Scientist: The target is a phosphotyrosine protein phosphatase I domain-containing protein from Bacteroidota.

Target sequence: MKLNSILVISRGKASLGRMFQGYLQYFNKGDIQITVASTDIRTIHPLALDVMFEDGIELNQNLTVDFNKNILKTFDYIYILGYVAPEIIESLNGIPFEQYEITDPLKSDSYLNTLERYHTAREEIKKICIDLAGSFNLVKS

Starting minibinder sequence: SDEDEALDNTPDEDLTPEEKKKKLKRFYLRKLIRTLQKLDLIAEDIEDNKKDLGNPDNVKEIKKLQAVYKIELDKAVTFYKLYMQ

Folding the sequences together gives this model.
């Protein structure tokens, strides 16, 4: 089965979803449309941009949209990063999805601790996206 | 703007020399803005640690943050110079 369109939902700021989008597009050669939606704030934290740039990925478009139930049916698959309210899960209405527990880096008021948490989140997201892209490539071949 | 985003997404071989210069100038401006945002965050954390200078952990943290601030400030100066050329 070939995936054509993926929705990524992330809670809070869009940083985790955009990091996920960046790696998945990089490893998958960009053939799949990936949309990032936020249930809250659409902006990306500057430390998220920084840690992604250190790994060679420039997040140069803010395409984060507000989460909206009306767009769900246009996607083949959904990835959920972190916790979301149960009504969001109910709204998926049978669309296939996968949920990953990724700690929100913004728990701390310390700059250096927040930076360290963004590095940790980056590595966790990168590992997930490498594994997913490997699966997508097997389907494509 | 939409026109500016379209420029950023256009391959360099499809751009005029004027459009290439504008695209590069926008790149350095984005880098400068991100660096200034980091400087603000670092400065806020320094000020928070200054609320209790009798705590040696706070003094140590200020020294670390000042070193990181200098690195980011040097980057900001570099991006500003590249933006202005």

All structures and outcomes here are computed predictions rather than measurements, and real binding may differ.

The first mutant is K64→H, in the binder's third helix, where the lysine rests against target L112. Would it likely compromise the binder's hold?

Colleague: Yes, the predicted hold is far weaker, so the starting design remains the incumbent, our best so far. The mutant has no reliable placement on the target. Perhaps histidine's short, rigid ring cannot lie along L112 as lysine's flexible chain does.

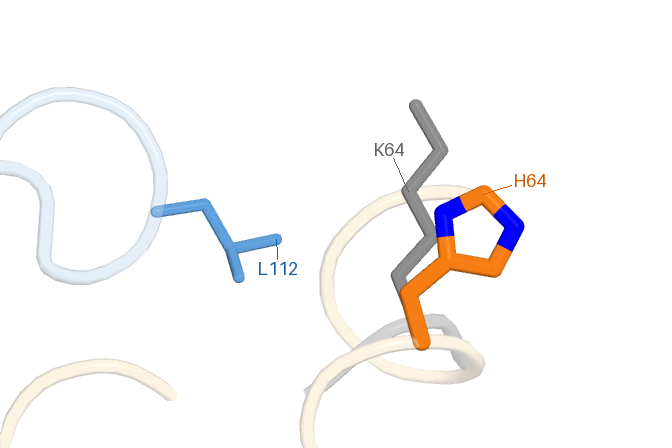
K64→H beside target L112, with the old side chain in gray, the new one in orange and the target residue in blue. Here and below, any dashes link polar atoms that lie close in one sampled model; the text counts only contacts that most of the models share.

Scientist: In helix 2, binder K38 touches target L47 and forms a salt bridge with target D50. Does K38→M leave the predicted affinity intact?

Colleague: No, predicted affinity drops steeply, and the binding geometry becomes uncertain. Methionine offers a long chain without the positive charge, which suggests that the pairing with D50 matters.

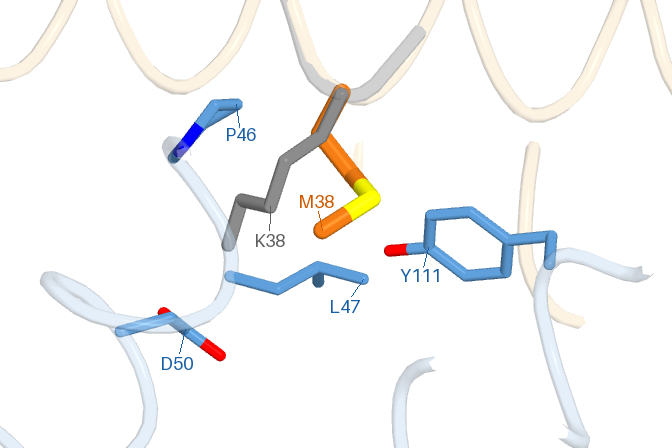
K38→M with target P46, L47, D50 and Y111.

Scientist: Binder K31, also in helix 2, lies against target F53 and makes a salt bridge to target E58. Good or bad for predicted binding: K31→R?

Colleague: Good, and this mutant becomes the incumbent. Arginine keeps both interactions, so the contacts alone don't explain the gain. Its broad, flat guanidinium group may fit better between an aromatic ring and a carboxylate.

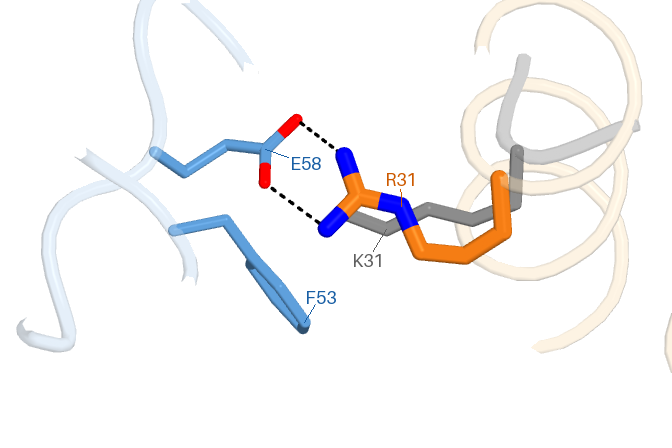
K31→R with target F53 and E58.

Scientist: Further along helix 2, binder I42 sits against target Y111. Up, down, or flat: modelled binding after I42→R?

Colleague: Down, by a lot, with no dependable bound arrangement. A long, charged side chain is probably a poor substitute for a compact hydrophobic one beside that tyrosine ring.

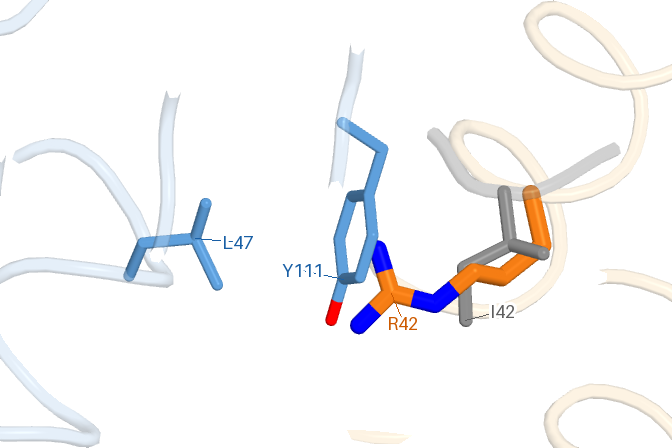
I42→R with target L47 and Y111.

Scientist: I42→Y puts an aromatic ring at that same contact with target Y111. True or false: relative to the incumbent, it would be expected to favor binding.

Colleague: False; it is predicted to disfavor binding strongly. How this mutant would dock is unclear. Two aromatic rings can stack, but the space that suits isoleucine may be too small for tyrosine.

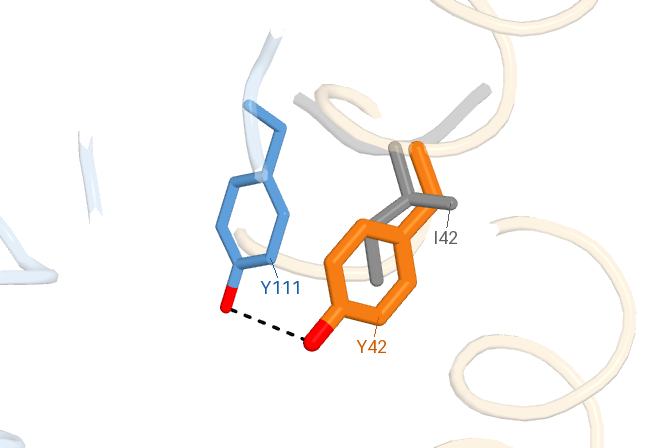
I42→Y with target Y111.

Scientist: K38→E reverses the charge of the binder lysine that meets target L47 and D50. Is it a predicted gain-of-affinity mutation?

Colleague: No, it greatly reduces predicted affinity, and no convincing complex emerges. Glutamate would put a negative charge near D50, presumably turning attraction into repulsion.

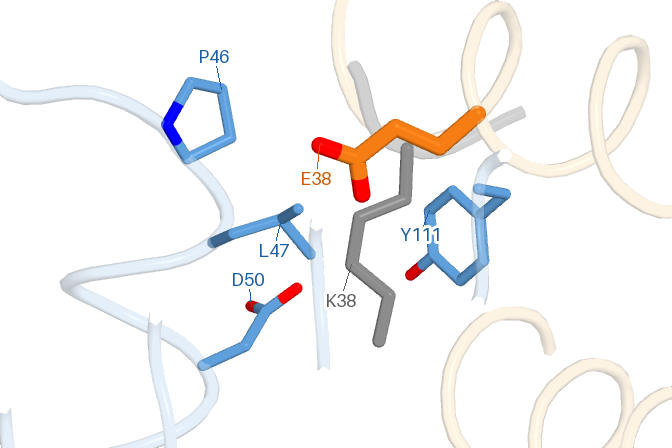
K38→E with target P46, L47, D50 and Y111.

Scientist: In helix 3, binder L65 touches both Y111 and L112 of the target. Would L65→F likely compromise the hold?

Colleague: Yes, the modelled hold suffers badly, and the binder's position is left in doubt. Phenylalanine is still hydrophobic, so the likely trouble is fitting its larger, flatter shape against those neighbors.

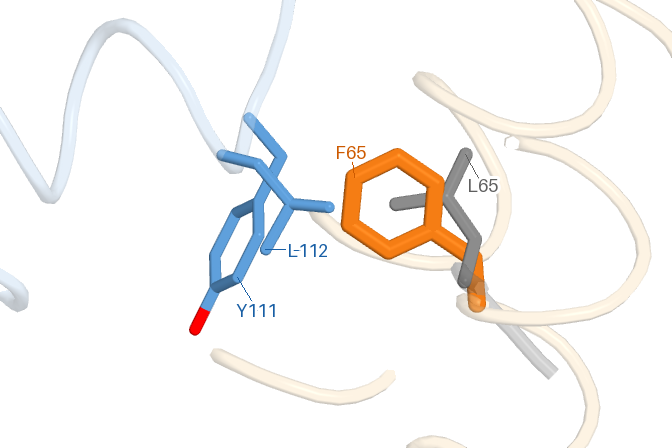
L65→F with target Y111 and L112.

Scientist: Binder D45, in helix 2, contacts target S110 and Y111 and hydrogen bonds to the Y111 backbone. Is affinity expected to stay intact after D45→N?

Colleague: Yes, computed affinity is about the same, and the incumbent keeps D45. Asparagine makes the same contacts, hydrogen bond included. A similarly shaped polar group seems sufficient here, with or without the charge.

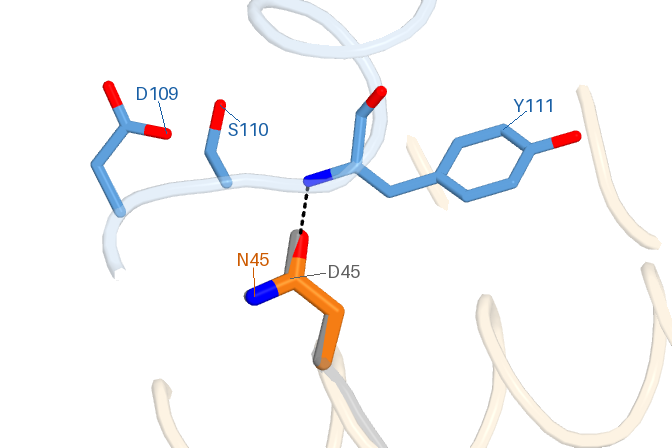
D45→N with target D109, S110 and Y111.

Scientist: Binder Q37, in helix 2, leans on target P46. Good or bad for modelled binding: Q37→F?

Colleague: Very bad. Phenylalanine still reaches P46, but binder K38 loses its contact with target L47. Aromatic rings often sit well on proline, yet this one may nudge the neighboring stretch of helix out of place.

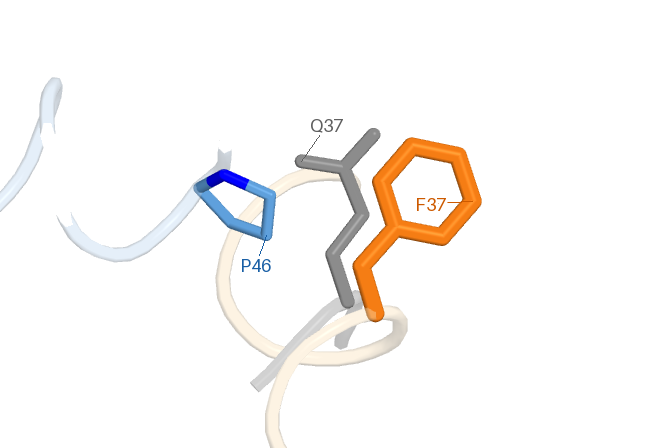
Q37→F with target P46.

Scientist: Back at binder K38, the salt-bridge partner of target D50, does predicted binding go up, go down or stay flat with K38→H?

Colleague: Far down, leaving no trustworthy picture of the complex. Histidine is shorter and mostly uncharged at neutral pH. Together with the methionine and glutamate mutants, it suggests that this position needs a positive charge able to reach D50.

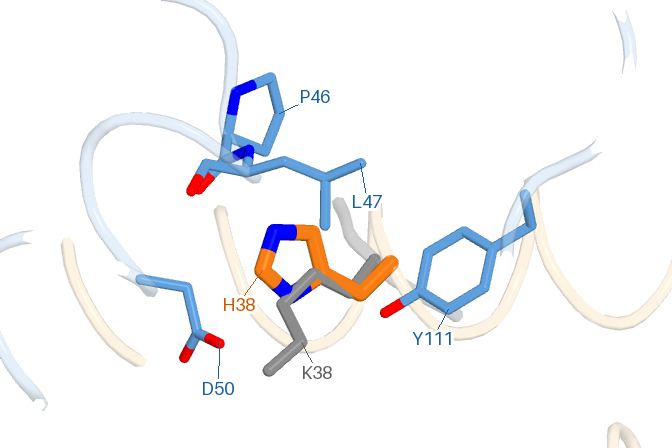
K38→H with target P46, L47, D50 and Y111.

Scientist: Binder L41 is another helix 2 residue against target Y111. True or false: L41→N is predicted to bind better than the incumbent.

Colleague: False; predicted binding is much worse, and the mutant finds no clear docking position. Asparagine branches like leucine, but its polar amide probably makes a poor cover for the tyrosine ring.

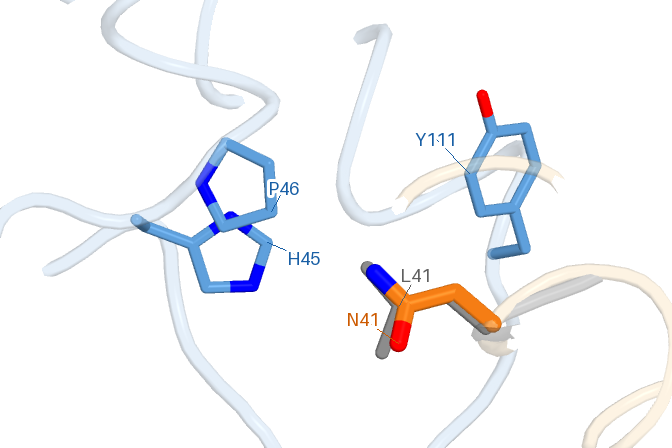
L41→N with target H45, P46 and Y111.

Scientist: L41→I swaps that leucine on target Y111 for its isomer. Is a gain in affinity expected?

Colleague: No, computed affinity falls sharply. Isoleucine still touches Y111, but binder R30 loses a salt bridge with target E58, and binder K38 comes away from target L47. Branching closer to the backbone may shift how the whole helix sits, so hydrophobicity alone appears insufficient.

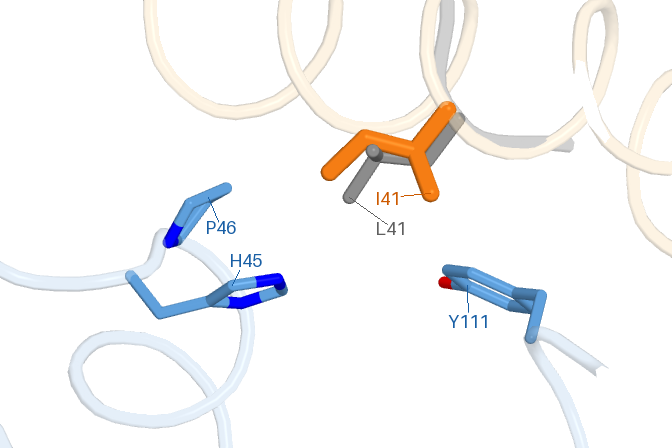
L41→I with target H45, P46 and Y111.

Scientist: Returning to binder I42 and its contact with target Y111, would I42→T likely loosen the hold?

Colleague: Yes, severely in the prediction, with no well-defined complex. Threonine keeps the branching but is smaller and more polar. Since arginine and tyrosine also fare poorly, the site seems to need both isoleucine's size and its nonpolar character.

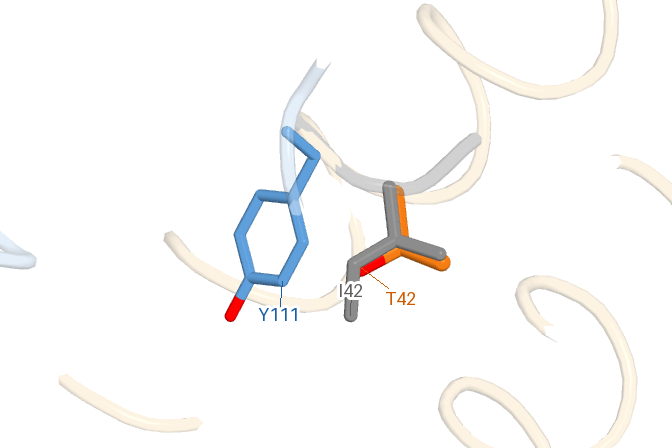
I42→T with target Y111.

Scientist: Binder D48, in helix 2, makes no consistent contact with the target. Does D48→R leave the computed affinity as it is?

Colleague: No, predicted affinity actually increases, and R48 joins R31 in the incumbent. The arginine lies against target D109 and hydrogen bonds to its backbone. The gain could come from those contacts, from removing a negative charge near D109, or from both.

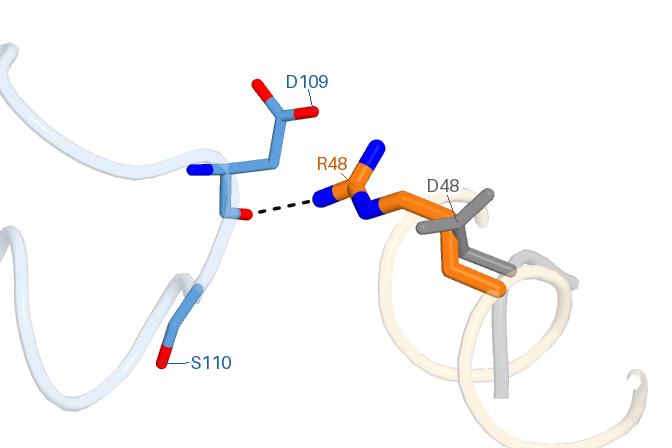
D48→R with target D109 and S110.

Scientist: In helix 3, binder L65 spans target Y111 and L112. Is L65→I good or bad for expected binding?

Colleague: Bad. Isoleucine keeps the contact with L112 but loses Y111. Considering the phenylalanine mutant too, leucine appears to have the particular reach and shape to engage both.

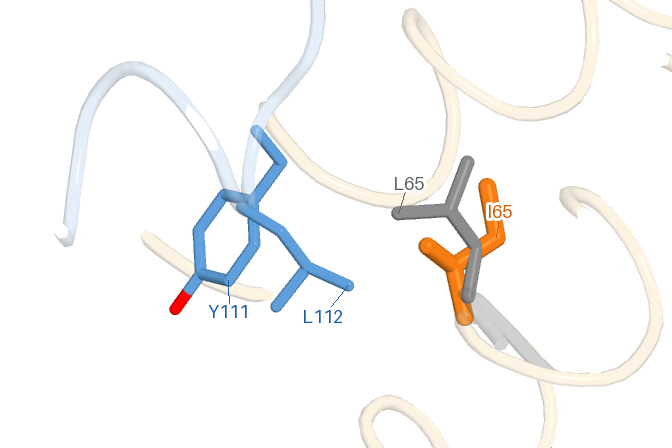
L65→I with target Y111 and L112.

Scientist: In the incumbent, binder R34 in helix 2 touches target P46 and L49. Up, down, or flat: predicted binding after R34→V?

Colleague: Up, so V34 is carried forward with R31 and R48. Valine itself touches only L49, but binder F27 gains a contact with target E58, and binder L41 gains one with target P46. A small hydrophobic side chain may suit the target's leucine while letting the helix settle closer.

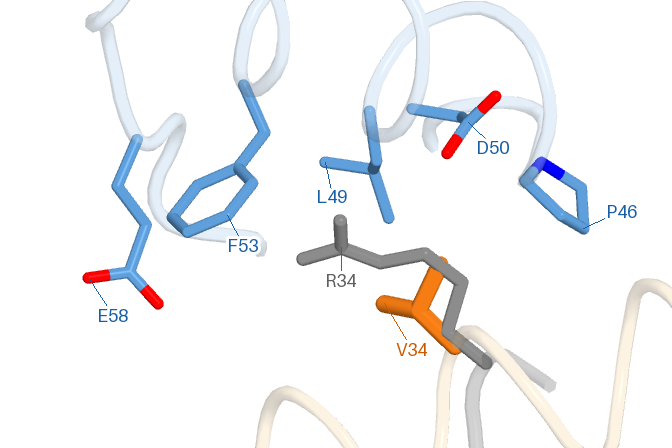
R34→V with target P46, L49, D50, F53 and E58.

Scientist: Binder R48 now has a salt bridge to target D109 as well as the backbone hydrogen bond. True or false: R48→L would favor binding in the prediction.

Colleague: False; predicted binding is essentially unaffected, and the incumbent keeps R48. Leucine has no lasting contact with the target, so arginine's interactions seem dispensable. The earlier gain at this position may owe more to removing aspartate than to adding arginine.

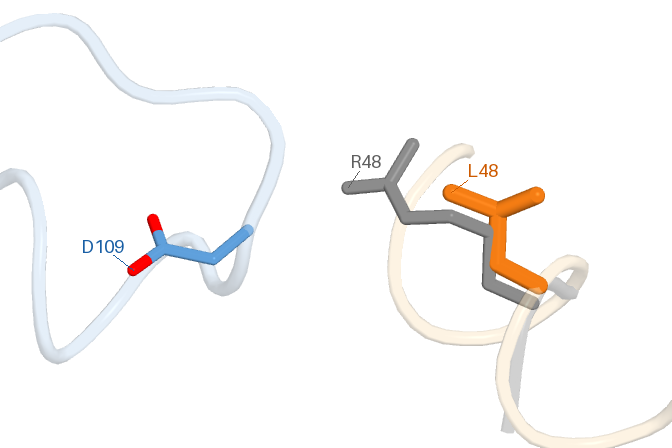
R48→L with target D109.

Scientist: Binder F27, in helix 2, rests on target F53 and E58. Is F27→L a predicted gain-of-affinity mutation?

Colleague: No, it reduces modelled affinity. Leucine loses F53 and only grazes E58, and the salt bridge from binder R31 to target E58 disappears. The phenylalanine ring probably supplies aromatic packing and helps keep that charged pair aligned.

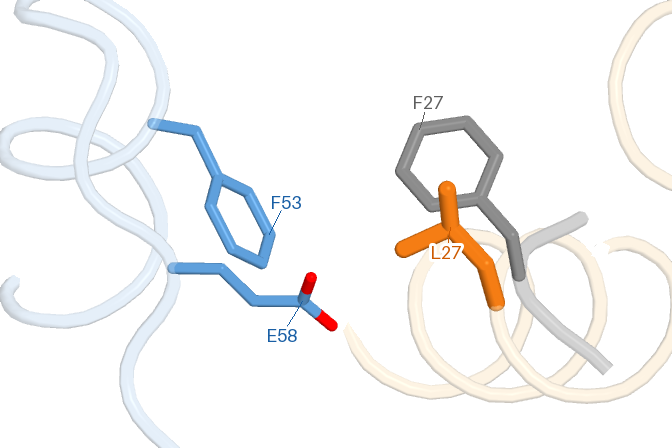
F27→L with target F53 and E58.

Scientist: Binder D45 still contacts target S110 and Y111, with its hydrogen bond to the Y111 backbone. Would D45→L likely compromise the hold?

Colleague: Yes, the expected hold is far weaker. Leucine touches Y111 but gives up S110 and the hydrogen bond. Although binder V68 gains a contact with target Y111, binder K38 loses target L47, binder L41 loses target P46, and binder R48 loses its hydrogen bond to target D109. Since asparagine is tolerated here, the bond to the Y111 backbone plausibly anchors the helix.

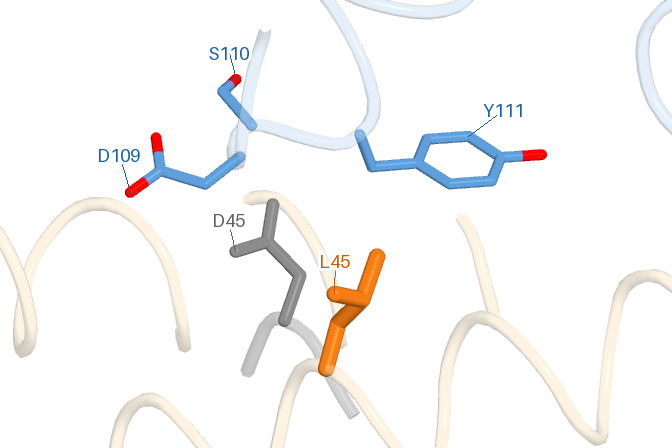
D45→L with target D109, S110 and Y111.

Scientist: Which design is best overall?

Colleague: The incumbent carrying K31→R, R34→V and D48→R. It is predicted to bind far better than the starting design, and its interface is modelled with confidence.

Final sequence: SDEDEALDNTPDEDLTPEEKKKKLKRFYLRRLIVTLQKLDLIAEDIERNKKDLGNPDNVKEIKKLQAVYKIELDKAVTFYKLYMQ

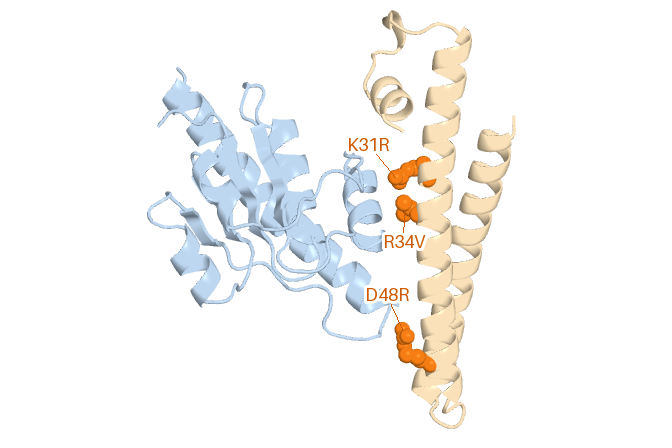
The whole final complex, with the target in pale blue, the binder in pale orange and the changed side chains R31, V34 and R48 as orange spheres.

Scientist: What does this target want from a binder?

Colleague: The predictions favor closely fitted side chains around target Y111 and L112: binder L41 and I42 from helix 2, and L65 and the long chain of K64 from helix 3. Beside them, binder position 45 needs a small polar group, aspartate or asparagine, that can hydrogen bond to the target's backbone.

They also favor positive charges facing the target's acids, with binder K38 on target D50, and binder R30 and R31 on target E58. An aromatic ring at binder position 27 suits target F53, and a compact valine at 34 suits target L49. At binder position 48, near target D109, arginine and leucine do about equally well.

The predictions argue against aspartate at binder position 48, removing or reversing the charge at 38, and losing the hydrogen bond at 45. They also disfavor polar replacements at 41 or 42 and the rings tried at 37, 42, 64 and 65. Around target Y111, shape appears to matter so much that even exchanging leucine for isoleucine, at binder position 41 or 65, weakens predicted binding.